User: A tryptophan on a helix of the archaeal twitching motility protein PilT sits in the middle of the site this nanobody faces. How does the starting design meet it?

Target: MVMRKMKVVADTNFLLMPFQFKINLDAELRRLFGKYEVYVPSAVLEELENIGATDAKAALKLASRYRVVKCPECMEADECVLWVAKSIGGAVMTNDKVLREWARREGLAVVYMRGKSHLVCDGVQ

Starting nanobody: QVQLQESGGGLVQAGGSLRLSCAASGSIVSSYPITWYRQAPGKQREWVATMFVTGRTQYASSVEGRFTLSRDNAKNTVYLQMNSLKPEDTAVYYCNLEDVFNSYWGQGTQVTVSS

Backbone model:
């Protein structure tokens, strides 16, 4: 049995989460998937830059460890998350209920926080 | 693979209307942005309008208020309704679909607006 590396695409609220709650993002992703790669759309980085708060600056530093994918011009962050995830066959990492529902409608797995304490994945396979 | 086919072009008098269609192979118009571009003779290709996955639309300022995007997911087709056409709208119109790795284009449909 060959295990593929799980590709995951982070939105803005997901990258803020580790600094708002007691969650180690990399430990949780390793627990859920073993091997994984995190992708961050450039529009998500732009959103974090525009927030400018302490948590957003910390999230930007965290994101610097991940792969950045450039979004087409004028594409909003949530649209680009879906676009990247669909293109690479990856899961969407978001705590936004609307984006989560849209991703599931598109057949994409989603990763989100439950109980302010851990991550869950829905729609694998 | 993705294949795109435009249709609906033609000759129309200024002030008239046309509806262009971009039909895609497979069930993909709800999964990727679909963009219309146009190219007039001797000019660079210009962006016209984009339908995003979420249903949000965006238009070039030169066509906003006159052109309207819509989609029919069952037919895997995006439409560009063009109203109040002007001679400067004369061009070959192309639809485009991109993912992170590839760009797919139709062959184009000619729109000619006579004065």
């Amino acid at each position: 049995m060959v295990m593929r590396k799980m590709k995951v695409v982070a939105d803005t609220n997901f990258l803020l989460m580790p600094f708002q709650f007691k969650i180690n993002l990399d430990a949780e992703l390793r627990r859920l998937f073993g091997k994984y790669e995190v992708y961050v759309p450039s529009a998500v980085l732009e959103e974090l830059e525009n927030i400018g708060a302490t948590d957003a600056k910390a999230a930007l530093k965290l994101a610097s460890r991940y792969r950045v994918v450039k979004c087409p011009e004028c594409m909003e962050a949530d649209e680009c998350v879906l676009w990247v995830a669909k293109s690479i066959g990856g899961a969407v990492m978001t705590n936004d209920k609307v984006l989560r529902e849209w991703a599931r409608r598109e057949g994409l797995a989603v990763v989100y926080m439950r109980g302010k304490s851990h991550l869950v994945c829905d729609g694998v396979q | 693979q993705v294949q795109l086919q435009e249709s609906g072009g033609g000759l129309v008098q200024a002030g008239g209307s046309l509806r262009l269609s971009c039909a895609a192979s497979g069930s993909i118009v709800s999964s990727y942005p679909i963009t219309w571009y146009r190219q007039a003779p001797g000019k660079q290709r210009e962006w016209v309008a984009t339908m995003f996955v979420t249903g949000r639309t965006q238009y070039a300022s030169s066509v906003e208020g006159r052109f309207t995007l819509s989609r029919d997911n069952a037919k895997n087709t995006v439409y560009l309704q063009m109203n109040s056409l002007k001679p400067e709208d004369t061009a070959v119109y192309y639809c485009n679909l991109e993912d992170v790795f590839n760009s797919y284009w139709g062959q184009g449909t000619q729109v000619t607006v006579s004065s």

Reply: That is the target's Trp83, contacted by the binder's Pro33, Glu98 and Val100. CDR1 also reaches the target's Lys86 and Glu106, CDR2 covers Glu79 and the loop around Cys74, and CDR3 extends to Ile88. Numbering is sequential along each chain, not an antibody scheme. All structures and outcomes here are computed, with no experimental check.

User: Each trial mutates the binder and is compared with the parent sequence, the best so far. What does Gln58 to Phe in CDR2 do?

Reply: It is predicted to impair binding. Gln58 rests against the target's Cys74, but the aromatic variant yields no reliable complex, so the cause is unclear.

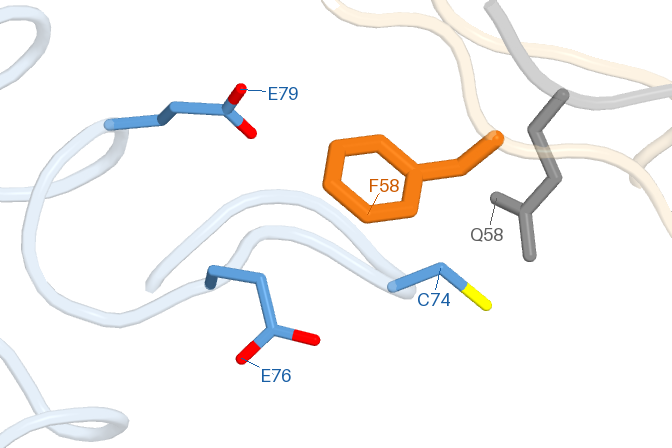
Gln58 to Phe near Cys74, Glu76 and Glu79, with the old side chain gray, the new one orange and target residues blue. In every panel, a dashed line is a polar contact in that particular model; only those that persist from model to model count as bonds in the text.

User: And Ser31 to Leu in CDR1, with Asp99 to Arg in CDR3?

Reply: The pair is predicted to bind worse. Ser31 touches the target's Lys86 and hydrogen-bonds to Glu106, which a leucine side chain cannot do, while Asp99 only grazes Trp83 and Ser87. The new arrangement is uncertain, and neither mutation can be singled out.

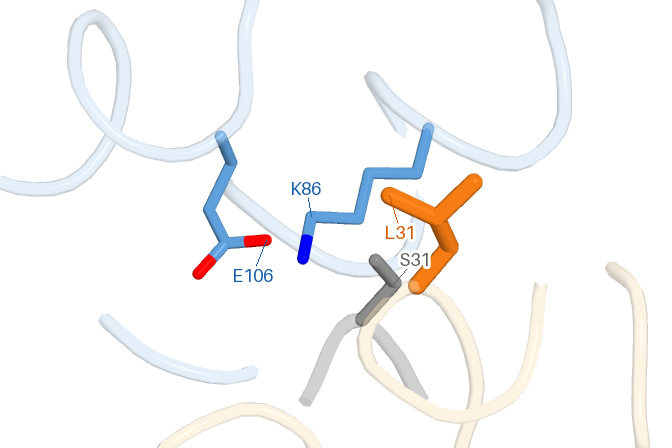
Ser31 to Leu, with the target's Lys86 and Glu106.

User: What about Ser31 to Thr with Phe101 to Lys in CDR3?

Reply: Predicted binding is greatly reduced. Threonine keeps the hydroxyl but adds a branch, and lysine puts a charge where Phe101 meets the target's hydrophobic Ile88. Either could matter, and there is no dependable structure to consult.

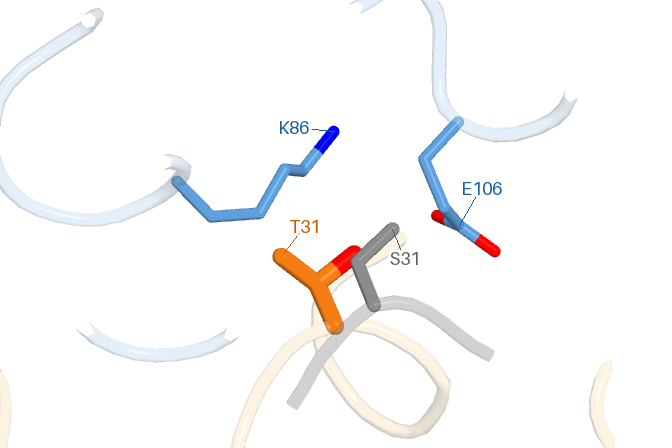
Ser31 to Thr beside the target's Lys86 and Glu106.

User: How does Asp99 to Glu fare?

Reply: It underperforms in silico. The charge is preserved on a longer side chain, and the binder can no longer be placed with confidence. Aspartate's faint contacts with the target's Trp83 and Ser87 do not explain this.

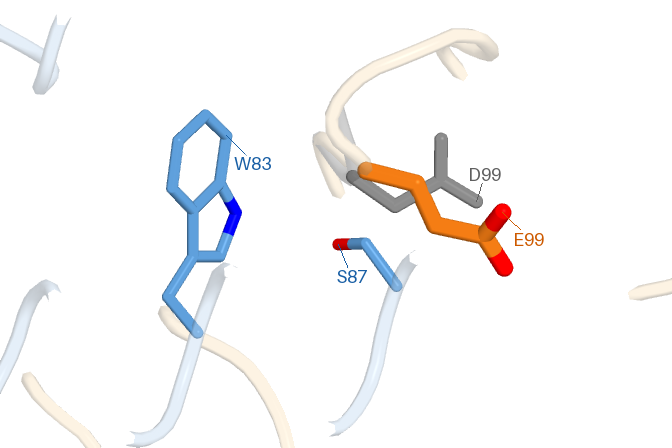
Asp99 to Glu, with the target's Trp83 and Ser87.

User: And Asp99 to Leu?

Reply: This is predicted to bind worse, again without a trustworthy complex. Since both an acidic and a hydrophobic replacement fall short, aspartate may help shape CDR3 more than it engages the target.

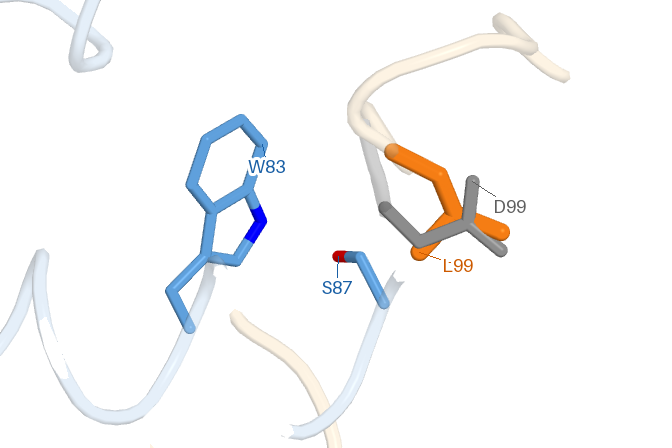
Asp99 to Leu near the target's Trp83 and Ser87.

User: What happens with Ser30 to Ala in CDR1?

Reply: Predicted binding is essentially unchanged. Both residues just brush the target's Glu106, so the hydroxyl seems dispensable. Ser30 stays.

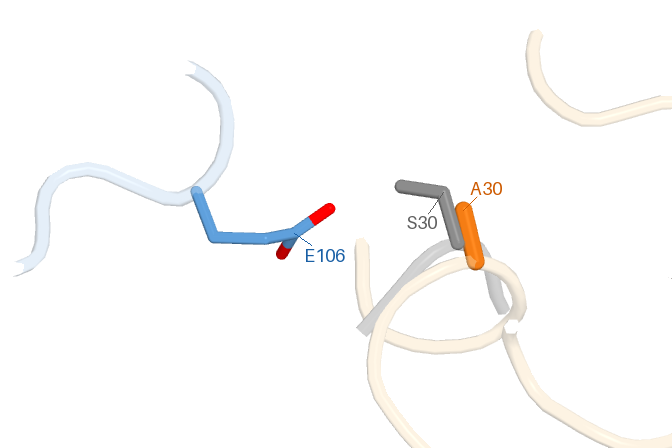
Ser30 to Ala, with the target's Glu106.

User: How about Gln58 to Met?

Reply: It is predicted to impair binding. Methionine is a nonpolar residue of similar length, but the modelled complex is too uncertain to show whether it keeps the contact with the target's Cys74.

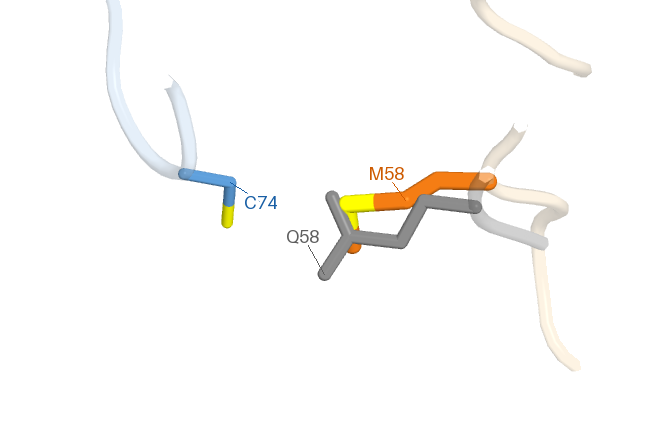
Gln58 to Met beside the target's Cys74.

User: What of Ser30 to Asp together with Val53 to Ile in CDR2?

Reply: The pair is predicted to improve binding, and both enter the parent sequence. Val53 only skims the target's Leu82, Trp102 and Glu106, whereas the longer isoleucine settles against Leu82. Asp30, like serine, hardly reaches Glu106. Better hydrophobic packing is a plausible reason, though neither mutation is tested alone.

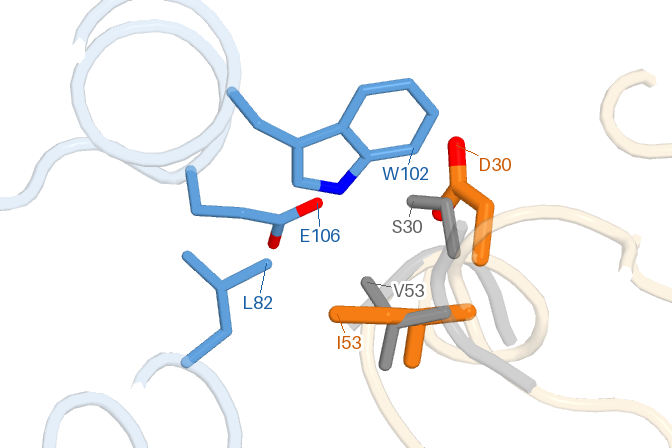
Val53 to Ile and Ser30 to Asp, with the target's Leu82, Trp102 and Glu106.

User: What does Phe101 to Trp do?

Reply: It underperforms the new parent sequence in silico. Both rings lie against the target's Ile88, so the contacts leave the difference unexplained. The larger indole may simply fit less comfortably.

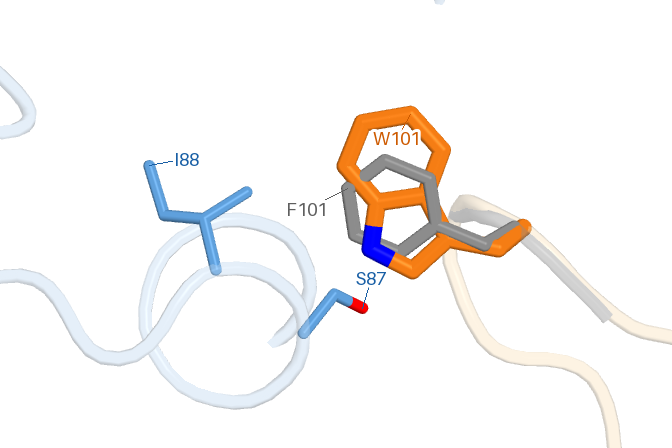
Phe101 to Trp near the target's Ser87 and Ile88.

User: And Asp30 to Gly with Phe52 to Val in CDR2?

Reply: Predicted binding is reduced. Phe52 spans the target's Met75 and Glu79, while the shorter valine reaches only Glu79. Position 30 stays marginally in touch with Glu106. Losing the ring against methionine may be costly, but glycine could also loosen CDR1.

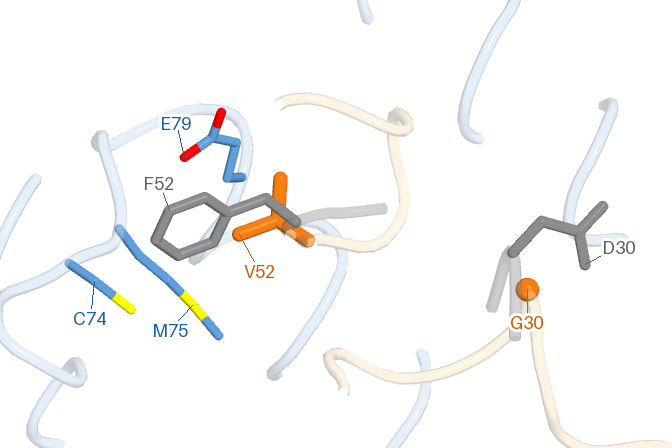
Phe52 to Val and Asp30 to Gly, with the target's Cys74, Met75 and Glu79.

User: What about Pro33 to Leu in CDR1?

Reply: It is predicted to bind far better and is carried forward. Proline contacts the target's Met75 and Trp83; leucine keeps Met75 and trades Trp83 for Pro72, apparently reaching further onto this nonpolar part of the loop.

Its neighbors adjust too. The binder's Phe52 gains Cys74 and Ile53 gains Trp83, while Ser31 loses its hydrogen bond to Glu106, Tyr32 leaves Lys86 and Gln58 eases off Cys74. The new packing seems to outweigh those losses.

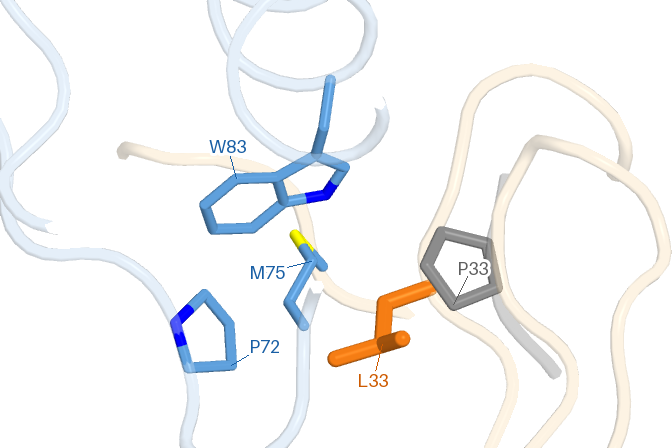
Pro33 to Leu, with the target's Pro72, Met75 and Trp83.

User: How does Ser31 to Tyr with Leu33 to Val compare?

Reply: This variant is predicted to bind far worse. Ser31 only lightly touches the target's Trp83 and Lys86, whereas tyrosine lies against Lys86 and Ser87, with a backbone hydrogen bond to Trp83. The binder's Gln58 also regains Cys74. However, Val33 gives up Pro72 and Met75 for Trp83. Retreat from that loop may outweigh the added contacts, though tyrosine's bulk could contribute.

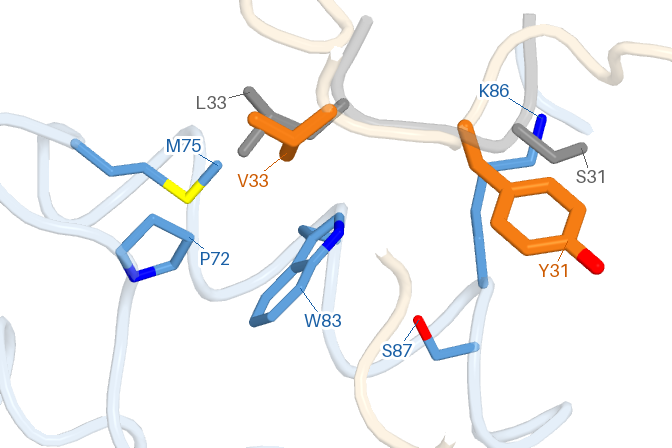
Leu33 to Val and Ser31 to Tyr among the target's Pro72, Met75, Trp83, Lys86 and Ser87.

User: And Ser31 to Arg with Tyr32 to Gln, both in CDR1?

Reply: Together they are predicted to impair binding sharply. Arg31 presses against the target's Lys86, bringing positive charges together, and Gln32 grazes Trp83 just as tyrosine does. Repulsion or loss of the ring's support for CDR1 could be responsible.

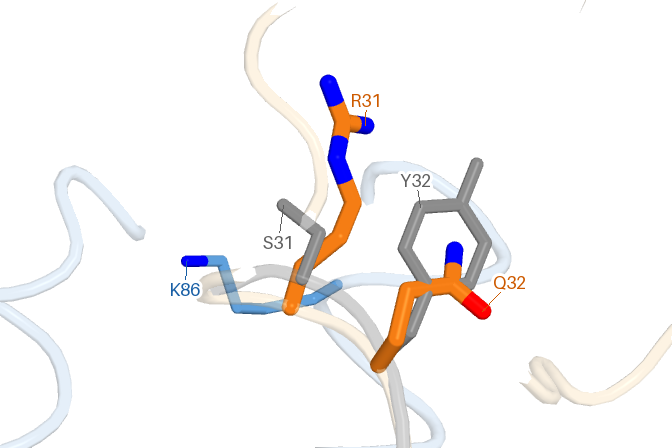
Ser31 to Arg and Tyr32 to Gln, with the target's Lys86.

User: What does Glu98 to Ser in CDR3 change?

Reply: Predicted binding is about the same. The hydrogen bond to the target's Trp83 involves the backbone and survives, which probably explains the tolerance. Glu98 is retained.

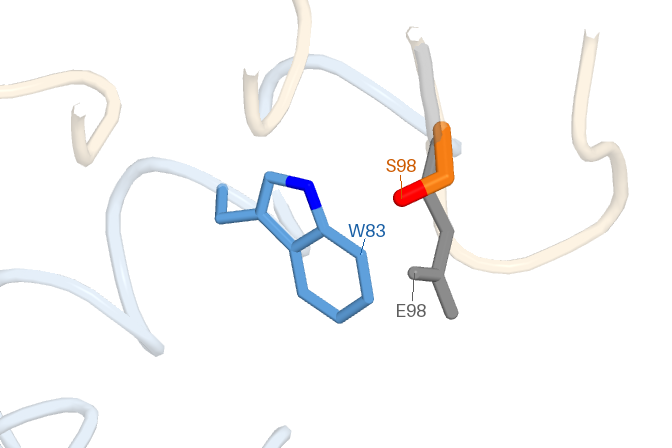
Glu98 to Ser beside the target's Trp83.

User: What about Gln58 to Met in the current parent sequence?

Reply: This time predicted binding is roughly unchanged, and Gln58 stays. Methionine makes fuller contact with the target's Cys74, which glutamine now scarcely meets, without apparent benefit. Its different result earlier shows that a mutation's effect can depend on the surrounding sequence.

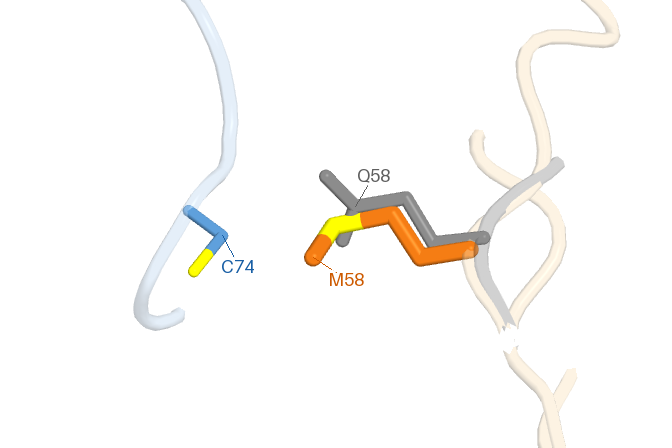
Gln58 to Met, with the target's Cys74.

User: And Thr54 to Ser in CDR2?

Reply: It outperforms the parent sequence in silico and is adopted. Both residues hydrogen-bond to the target's Glu79 and nestle against Glu79 and Trp102, so these contacts do not account for the gain. Dropping the methyl group may ease the fit while preserving the hydroxyl.

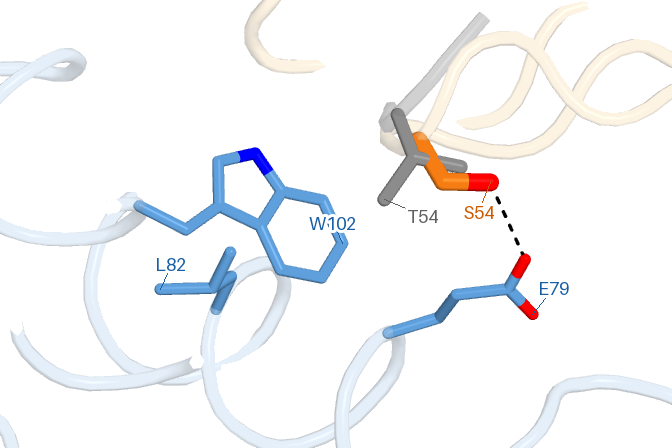
Thr54 to Ser near the target's Glu79, Leu82 and Trp102.

User: How does Ser31 to Asn fare?

Reply: Predicted binding holds about level. Serine now rests against the target's Lys86, and asparagine hydrogen-bonds to it instead. A compact, neutral polar group seems acceptable here, but Ser31 remains.

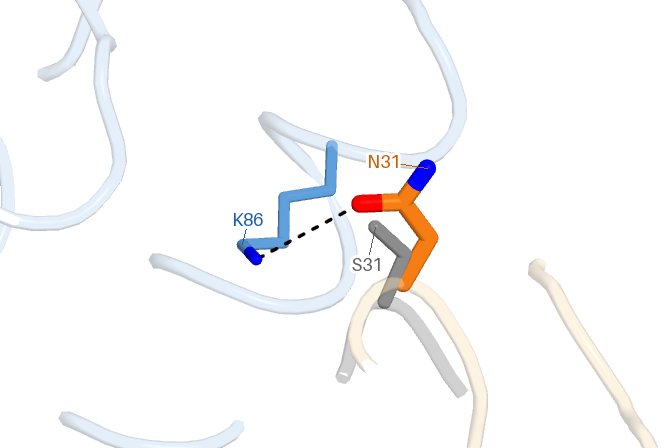
Ser31 to Asn, with the target's Lys86.

User: And Ser31 to Leu by itself?

Reply: It is predicted to bind worse. Leucine still contacts the target's Lys86, but the backbone hydrogen bond between the binder's Asp30 and that lysine disappears. The bulkier nonpolar side chain may nudge CDR1 out of position.

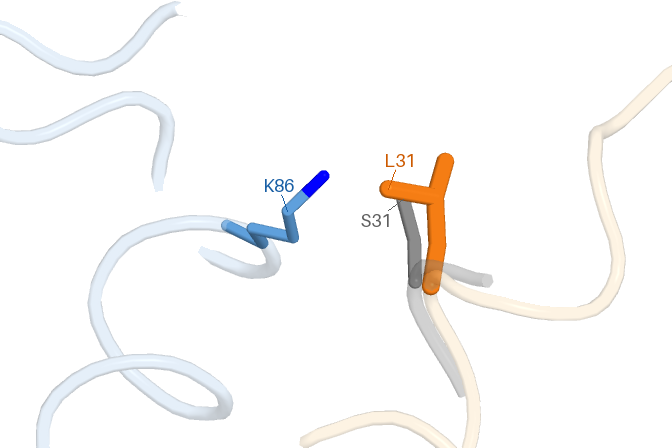
Ser31 to Leu beside the target's Lys86.

User: What about Ser31 to Glu?

Reply: Predicted binding is greatly reduced. Despite its opposite charge, glutamate forms no salt bridge with the target's Lys86 and only brushes it and Trp83. The binder's Asp30 again loses its backbone hydrogen bond. Another acid beside Asp30, close to the target's Glu106, may be unfavorable.

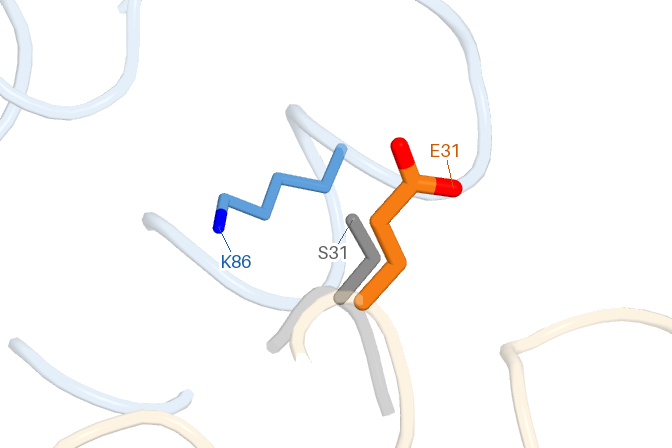
Ser31 to Glu near the target's Lys86.

User: Which design comes out best overall?

Reply: The one combining Ser30 to Asp, Pro33 to Leu, Val53 to Ile and Thr54 to Ser. It is predicted to bind far better than the start, with a confidently modelled interface.

Final nanobody: QVQLQESGGGLVQAGGSLRLSCAASGSIVDSYLITWYRQAPGKQREWVATMFISGRTQYASSVEGRFTLSRDNAKNTVYLQMNSLKPEDTAVYYCNLEDVFNSYWGQGTQVTVSS

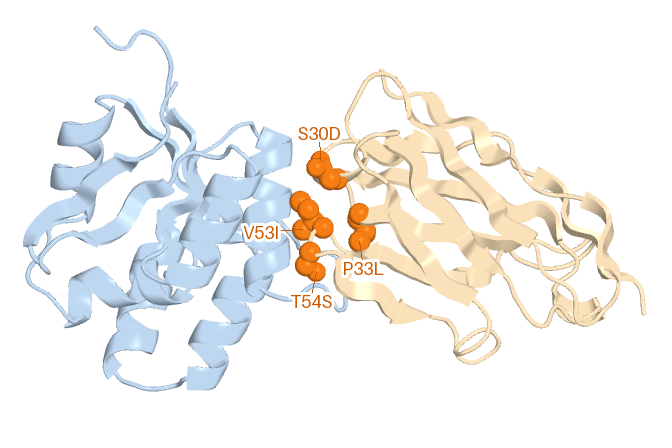
The final complex, with the target pale blue, the binder pale orange and side chains that differ from the start as orange spheres.

User: So what does this target want from a binder?

Reply: The predictions favor hydrophobic side chains of the right reach. The binder's Leu33 covers the target's Pro72 and Met75, Phe52 spans Cys74, Met75 and Glu79, and Ile53 lies along Glu79, Leu82, Trp83 and Lys86. In CDR3, Val100, never varied, contacts Val69, Trp83, Val84 and Ser87, while Phe101 meets Ser87 and Ile88.

Polar contacts frame this packing. The target's Glu79 takes a hydrogen bond from the binder's small Ser54 and a salt bridge from Arg56, which also bonds to the Cys74 backbone. The binder's Asp30 pairs with Lys86 through a salt bridge and a backbone hydrogen bond, although it sits near the like-charged Glu106. Backbone hydrogen bonds also link the binder's Glu98 to Trp83 and Val100 to Ser87.

On the binder, the predictions favor serine or asparagine at 31 and keeping aspartate at 99. They weigh against bulky or charged residues at 31, phenylalanine at 58 and tryptophan at 101 and, on the weaker evidence of paired mutations, against valine at 33 or 52 and lysine at 101.